User: How can a small helical binder cover a surface where leucines and phenylalanines lie beside lysines and a polar loop? The target is NLR family CARD domain-containing protein 3-like from Eupercaria, possibly a single domain of it.

Target sequence: MFHCHTNRNTEVVKDFLRDRSALTLGCFLFRAMMKSLDSKNGHLDLFVRFLHGLSLKSNQRLLAGLLGQTDNSPEIQIQRAINNLKRLNSYKISNSDDISSRYISPDRSINIFHCLTEMNDHSVHQEIQEFLKSENRSEKELSEIQCSALAYMLQMSEEVLDELDTQKYNTSHQGKQRLIPAVRNCRKARRKT

Starting 63-residue minibinder: SRERAKAIRFMELFELSIRLMDEADDLYEELEENGEDPDKNARYRAIMQELDRIAAQMIALLQ

Co-folded model of the target and the binder:
């Protein structure tokens, strides 16, 4: 059992939670997510999602009162994790940096969306709903990751779209491919078969 | 304090889980690429079981 009742133990707690290495919630969650994205399958997805939900709970129940309002506080680290997930969820394939250039499969993209939900951030869900209500879907650029989230939401939704013409969406070829399952659930696509 | 000890233990378990996830993923990739290896397969399953136990411990610390 690790003890926290001396000046030395206090220093160990500060070192353990300091945002300088892999010792903060934000750093731990980022490392976990990046490892799952590098994985060839989804065997880590559920545990990574669990860690995101648990980090929010731990802040609410255990950590918030202990660390104060520093840059390493659990509250700030949770917001960092949310922001990192949003960056991953909205970026395009590019050759600029590791996050923005990383290929993220449809299943991994959906897990990013689930992690945001576990952390009680619904901004991506709201953006997709606003996109679906818009009259000109060609104006908003969708990342491949966003296309996976959109397709997932349409498949889980009780609402059925009248049509979904993937060629009119402002996204890459891969993004349009990710929308194909949702096309099969639309009224016009279902009637054409 | 008791609450500080729980916070330190929680963060230790959190970090340990990430290190075990790293090892499990490396083992999974090796098993896919090189075929069956009973020792690696046993280690992989042991890690996945340990992650479940760590999850239970972390949940208990929040009670």
């Amino acid at each position: 059992m690790f003890h926290c009742h001396t000046n030395r133990n206090t220093e160990v707690v500060k070192d353990f939670l300091r945002d300088r290495s892999a010792l903060t919630l934000g750093c731990f969650l980022f490392r976990a997510m990046m490892k799952s994205l590098d994985s060839k399958n989804g065997h880590l997805d559920l545990f990574v999602r669990f860690l995101h939900g648990l980090s929010l709970k731990s802040n609410q129940r255990l950590l918030a009162g202990l660390l104060g309002q520093t840059d390493n506080s659990p509250e700030i680290q949770i917001q960092r994790a949310i922001n990192n997930l949003k960056r991953l969820n909205s970026y395009k394939i590019s050759n600029s940096d590791d996050i923005s250039s990383r290929y993220i499969s449809p299943d991994r993209s959906i897990n990013i969306f689930h992690c945001l939900t576990e952390m009680n951030d619904h901004s991506v869900h709201q953006e997709i709903q606003e996109f679906l209500k818009s009259e000109n879907r060609s104006e908003k650029e969708l990342s491949e990751i966003q296309c996976s989230a959109l397709a997932y939401m349409l498949q889980m939704s009780e609402e059925v779209l009248d049509e979904l013409d993937t060629q009119k969406y402002n996204t890459s070829h891969q993004g349009k491919q990710r929308l194909i399952p949702a096309v099969r659930n639309c009224r016009k696509a279902r009637r054409k078969t | 304090s008791r609450e500080r000890a729980k916070a330190i233990r929680f963060m230790e378990l959190f970090e340990l889980s990430i290190r075990l996830m790293d090892e499990a993923d490396d083992l999974y990739e090796e098993l896919e690429e090189n075929g069956e290896d009973p020792d690696k397969n046993a280690r992989y399953r042991a890690i996945m079981q340990e992650l479940d136990r760590i999850a239970a411990q972390m949940i208990a610390l929040l009670q």

Model: It has to bury the oily side chains while leaving the polar ones with partners or water. The starting design lays helix 1 along both kinds of surface, with helix 2 alongside. All structures and binding outcomes here come from computation rather than experiment.

User: Do Phe14 to His and Glu29 to Leu together push the binder's affinity up or down?

Model: Far down, by prediction. On helix 1, Phe14 sits among the target's Leu25, Phe28, Leu29 and Leu51, while Glu29 grazes target Lys40. The variant has no reliable docking arrangement. Burying polar histidine may be costly, but this round cannot separate the substitutions.

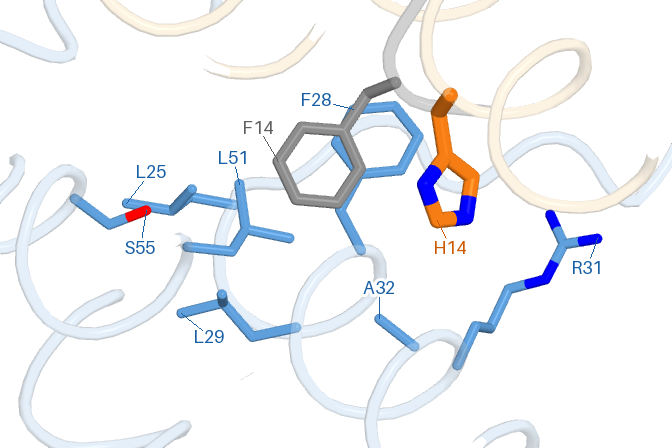
Phe14 to His near target Leu25, Phe28, Leu29 and Leu51, with the old side chain gray, the new one orange and target residues blue. Dashes in these pictures mark polar contacts in a single prediction; the description keeps to bonds found in a majority of the models.

User: If Asp22 to Gln were made, would you call the result a stronger or weaker binder?

Model: Weaker, as modelled. Asp22 on helix 1 rests against target Lys35, and the variant cannot be placed with confidence. Losing a negative charge beside that lysine is a plausible cause.

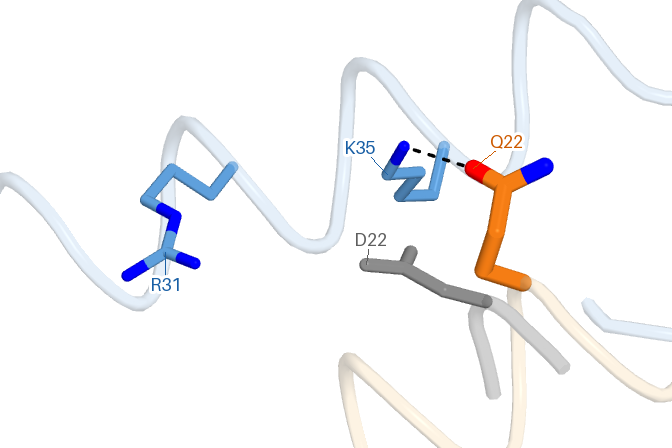
Asp22 to Gln beside target Arg31 and Lys35.

User: Is the Phe14 to Tyr variant a weaker or stronger partner for the target?

Model: Weaker, the prediction suggests, and its position on the target is uncertain. Tyrosine adds a hydroxyl to a ring surrounded by the target's leucines and Phe28, where it probably lacks a good partner.

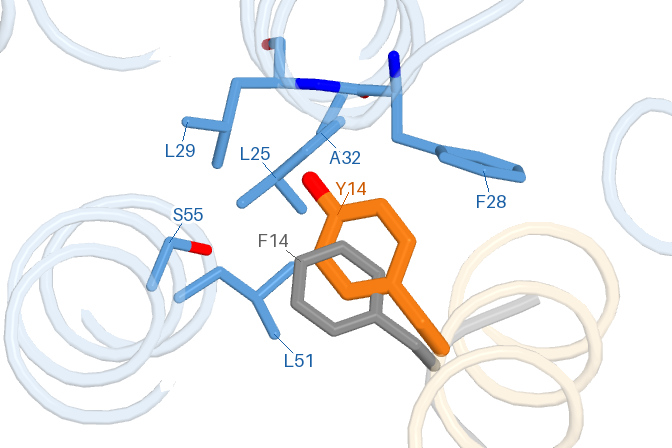
Phe14 to Tyr among target Leu25, Phe28, Leu29 and Leu51.

User: Does Phe14 to Met with Ile18 to Leu weaken the interaction?

Model: No, the predicted interaction tightens, making this the running best. Met14 keeps target Phe28 and trades the ring's three leucine contacts for target Leu23. One turn along, Leu18 retains target Phe28 and Arg31 and adds Ala32 and Lys35. Binder Glu15 gains a salt bridge to target Arg31, although binder Phe10 loses its packing. The new nonpolar shapes may fit better, but neither earns the credit alone.

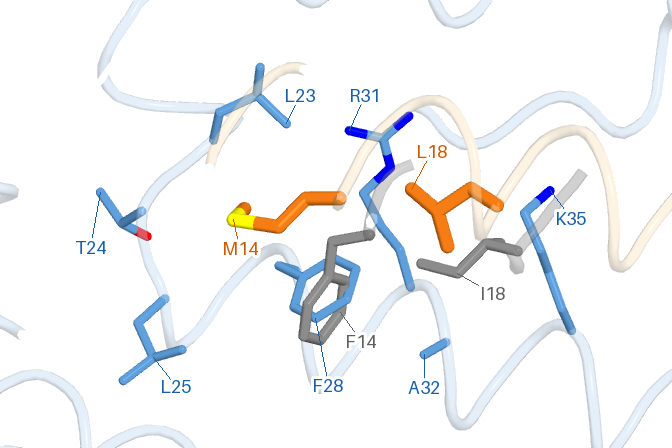
Phe14 to Met and Ile18 to Leu with target Leu23, Phe28, Arg31, Ala32 and Lys35.

User: From there, does Glu29 to Asp move affinity up or down?

Model: Neither direction, it seems from the model. Both acids touch target Lys40, so the shorter one probably does the same job. Glu29 stays.

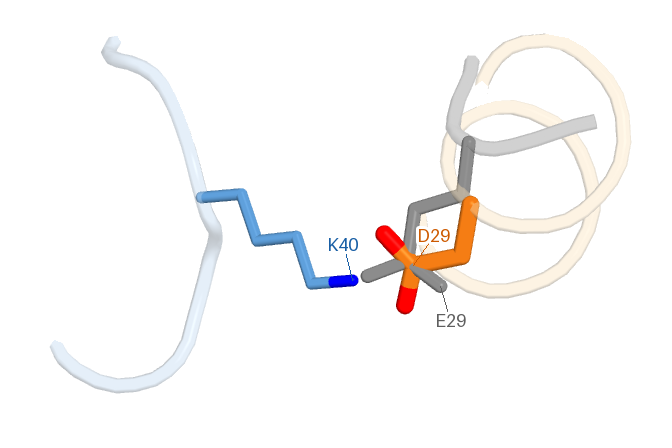
Glu29 to Asp beside target Lys40.

User: Would Asp25 to Phe make a stronger or weaker binder?

Model: Much weaker, by prediction. Asp25 on helix 1 hydrogen-bonds to Ser39 and His43 in the target's loop. A bulky ring cannot make those bonds, which may be why no convincing complex emerges.

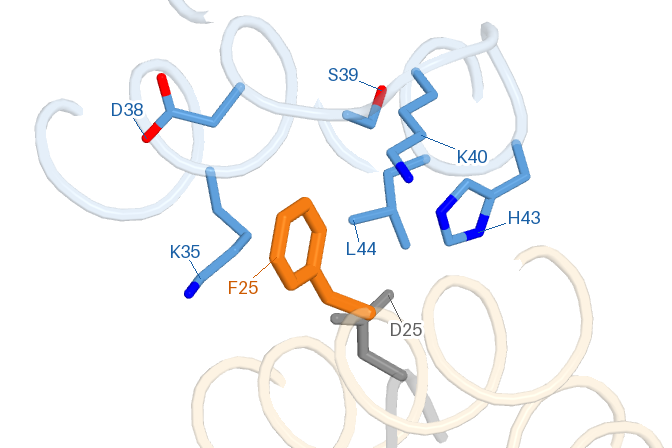
Asp25 to Phe near target Lys35, Ser39 and His43.

User: Is the binder's Leu62 to His variant a weaker or stronger partner?

Model: Weaker, as computed. This leucine near the end of helix 2 meets the target's Leu54, Ser58 and Leu62, and histidine keeps only the last. A polar ring seems poorly suited to this largely oily patch.

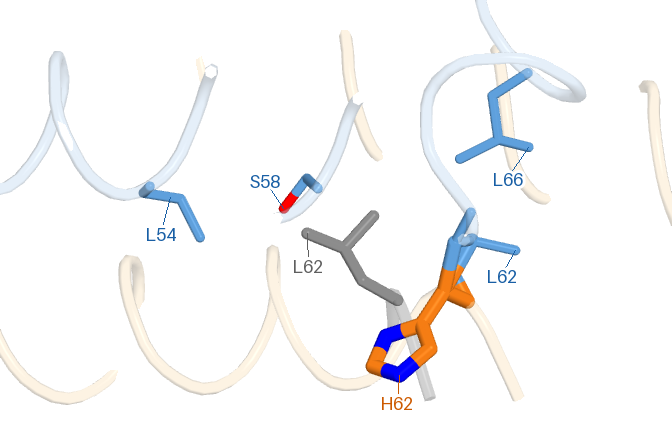
Binder Leu62 to His with target Leu54, Ser58 and Leu62.

User: Does Ala55 to Gly weaken the interaction?

Model: No, the modelled interaction tightens, and this becomes the running best. Ala55 on helix 2 presses on target Phe50, whereas glycine only brushes Phe50 and Leu54. Binder Phe10 regains target Leu54 and Ser58, and binder Met11 reaches target Leu25. Removing the methyl may let neighbouring side chains settle better.

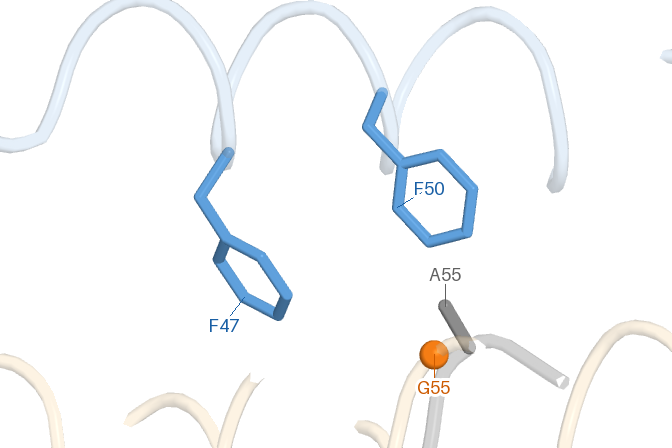
Ala55 to Gly near target Phe47 and Phe50.

User: Which way do Glu29 to His and Leu61 to Asn together push affinity?

Model: Sharply down, in the prediction. His29 keeps the contact with target Lys40 and adds a hydrogen bond to its backbone, while position 61 on helix 2 only skims target Leu62 either way. Binder Met11, Met14 and Ile59 lose contacts with target leucines. That lost packing or the lost negative charge could matter, but neither substitution is isolated.

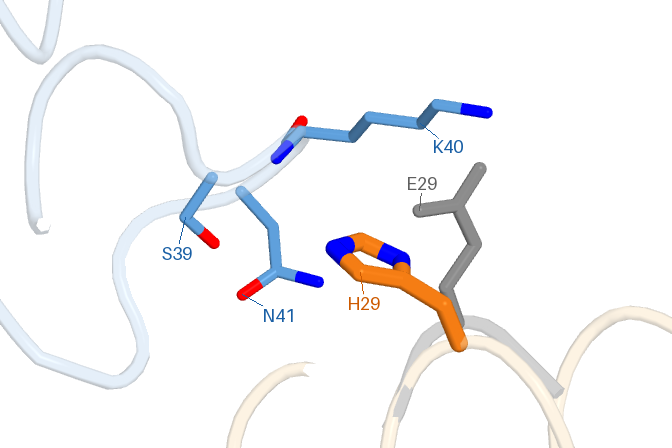
Glu29 to His beside target Ser39, Lys40 and Asn41.

User: With Leu18 to Thr and Met58 to Arg, would you call the binder stronger or weaker?

Model: Far weaker, as predicted, with no dependable placement. Leu18 spans the target's Phe28, Arg31, Ala32 and Lys35, and Met58 on helix 2 covers target Leu51 and Leu54. Threonine offers less nonpolar surface and arginine brings charge to an oily patch, so either or both may be responsible.

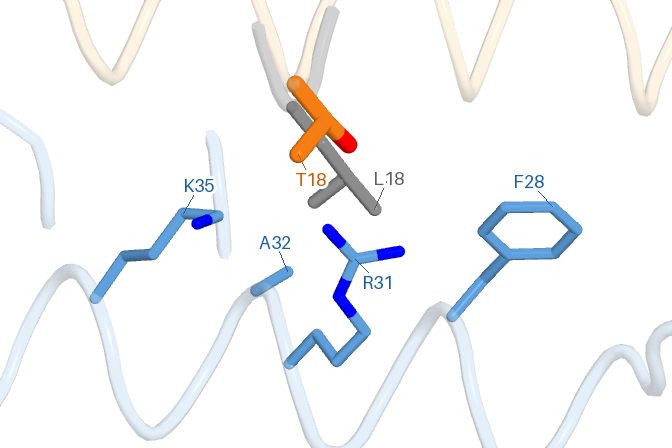
Leu18 to Thr, with the variant overlaid on the earlier design's pose, near target Phe28, Arg31, Ala32 and Lys35.

User: Is the binder a weaker or stronger partner with Leu62 to Ala?

Model: Apparently neither, in the model, so leucine stays. Alanine gives up target Leu54, Lys57 and Leu62, keeps Ser58, and forms a backbone-to-backbone hydrogen bond with target Asn59. Shrinking this side chain seems easier to accommodate than installing histidine.

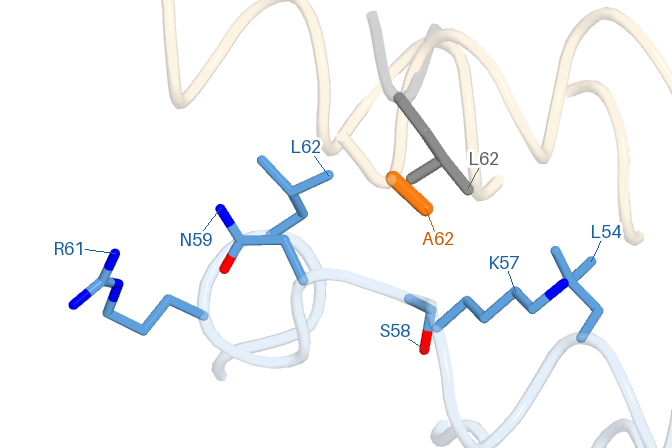
Binder Leu62 to Ala with target Leu54, Ser58, Asn59 and Leu62.

User: Does Met58 to Phe weaken the interaction?

Model: No, it is predicted to tighten, giving a new running best. Phenylalanine covers the same target Leu51 and Leu54, perhaps more fully with its broad, rigid ring. The binder also shifts: its Met14 gains target Leu23 and its Ser17 gains target Phe28, while its Phe10 and Met11 lose the contacts that came with Gly55.

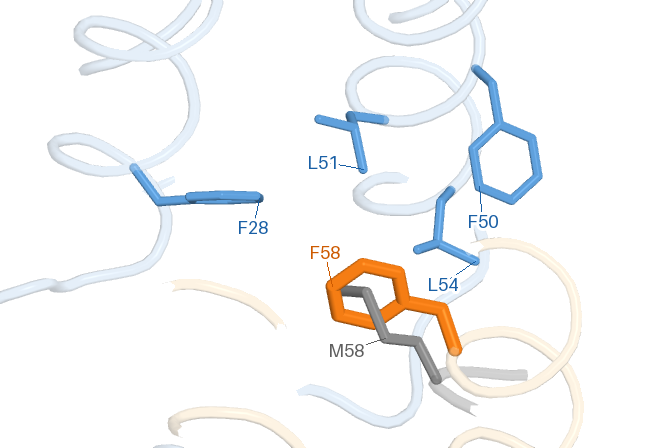
Met58 to Phe among target Phe28, Phe50, Leu51 and Leu54.

User: Does Tyr44 to Asn send affinity up or down?

Model: Neither direction, by prediction, and tyrosine is kept. Tyr44 on helix 2 lies against target His43 and hydrogen-bonds to it, while asparagine scarcely reaches it. Binder Tyr28 also trades its bond to target Asn41 for contact with target Lys40. The Tyr44 bond appears dispensable.

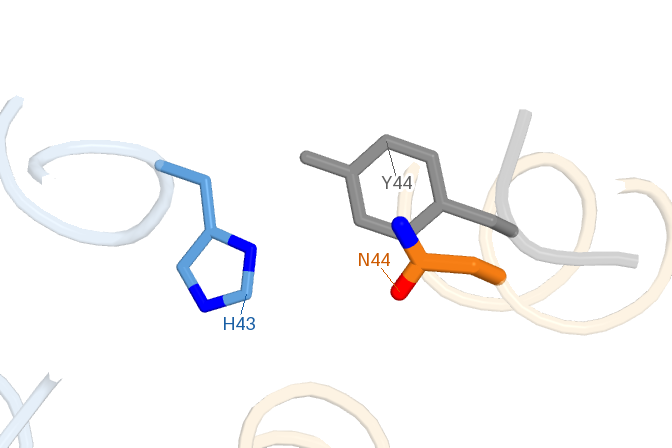
Tyr44 to Asn beside target His43.

User: If Leu61 to Lys were made, would the binder be stronger or weaker?

Model: Much weaker, as modelled. Leucine only grazes target Leu62, and lysine only grazes target Leu66. Binder Met14 loses target Leu23, but the contacts do not explain so large a drop.

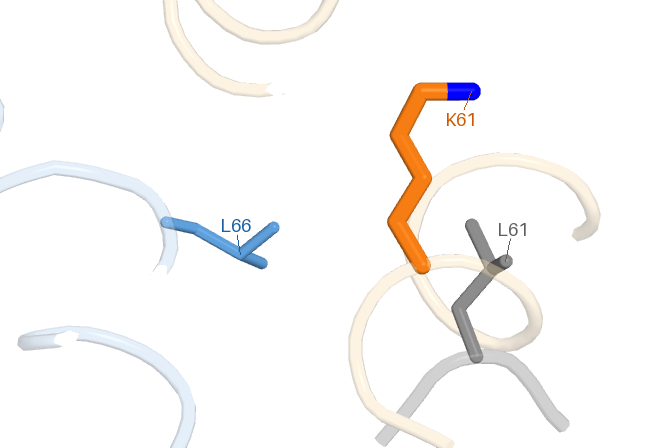
Leu61 to Lys near target Leu66.

User: Is the Ala24 to Asp variant a weaker or stronger partner?

Model: Apparently neither, as computed, so alanine stays. Ala24 on helix 1 hardly meets target His43, whereas aspartate hydrogen-bonds to target Asn41. The binder shifts, and its Tyr44 also bonds to Asn41, but its Asp25 and Tyr28 lose their bonds to target His43 and Asn41, respectively. Gains and losses may cancel.

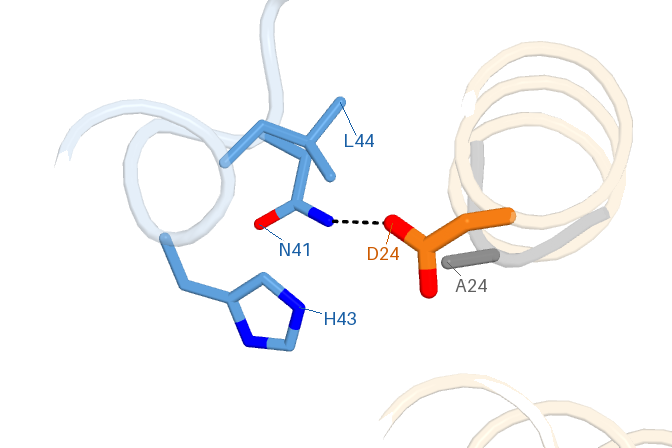
Ala24 to Asp near target Asn41, His43 and Leu44.

User: Does Leu61 to Val weaken the interaction?

Model: No, the predicted interaction is essentially unaffected, and leucine remains. Its contact with target Leu62 is marginal, and valine makes no consistent contact. Given the lysine result, nonpolar character here may serve the binder's own structure.

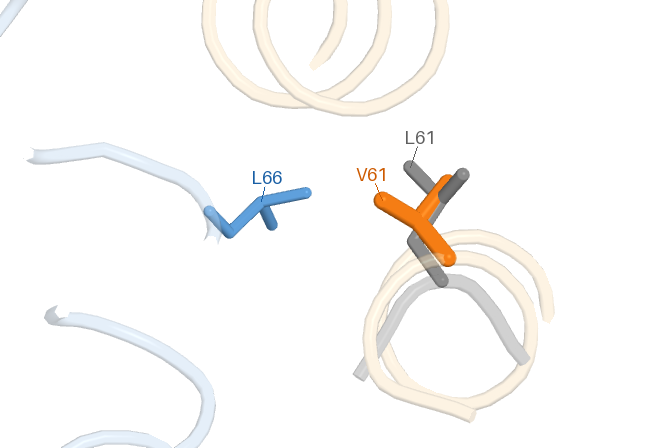
Leu61 to Val near target Leu66, with the earlier binder overlaid on the variant's pose.

User: Which design comes out best overall?

Model: The one carrying Phe14 to Met, Ile18 to Leu, Ala55 to Gly and Met58 to Phe. It is predicted to bind far better than the start, with a confidently modelled interface.

Final sequence: SRERAKAIRFMELMELSLRLMDEADDLYEELEENGEDPDKNARYRAIMQELDRIGAQFIALLQ

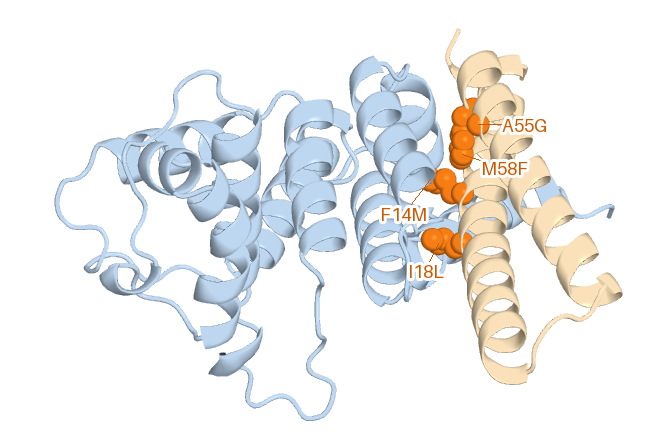
The whole final complex, with the target pale blue, the binder pale orange and side chains that differ from the start as orange spheres.

User: What does this target want from a binder?

Model: The predictions favor nonpolar side chains against the target's helices: binder Met14 and Leu18 together around target Phe28, and binder Phe58 on target Leu51 and Leu54, with tiny Gly55 nearby. Binder Met21, Leu51 and Ile59 extend that cover over target Phe47 and Phe50, though no round tests them. Along the polar edge, they favor binder Asp22 beside target Lys35 and binder Asp25 bonding to target Ser39 and His43.

The binder's modelled affinity tolerates Asp24, Asp29, Asn44, Val61 or Ala62 individually, without gain. The predictions argue against a polar ring at binder position 14 or 62, glutamine at 22, a bulky hydrophobe at 25 and lysine at 61, even though that position hardly meets the target. Thr18 with Arg58, and His29 with Asn61, are disfavored as pairs.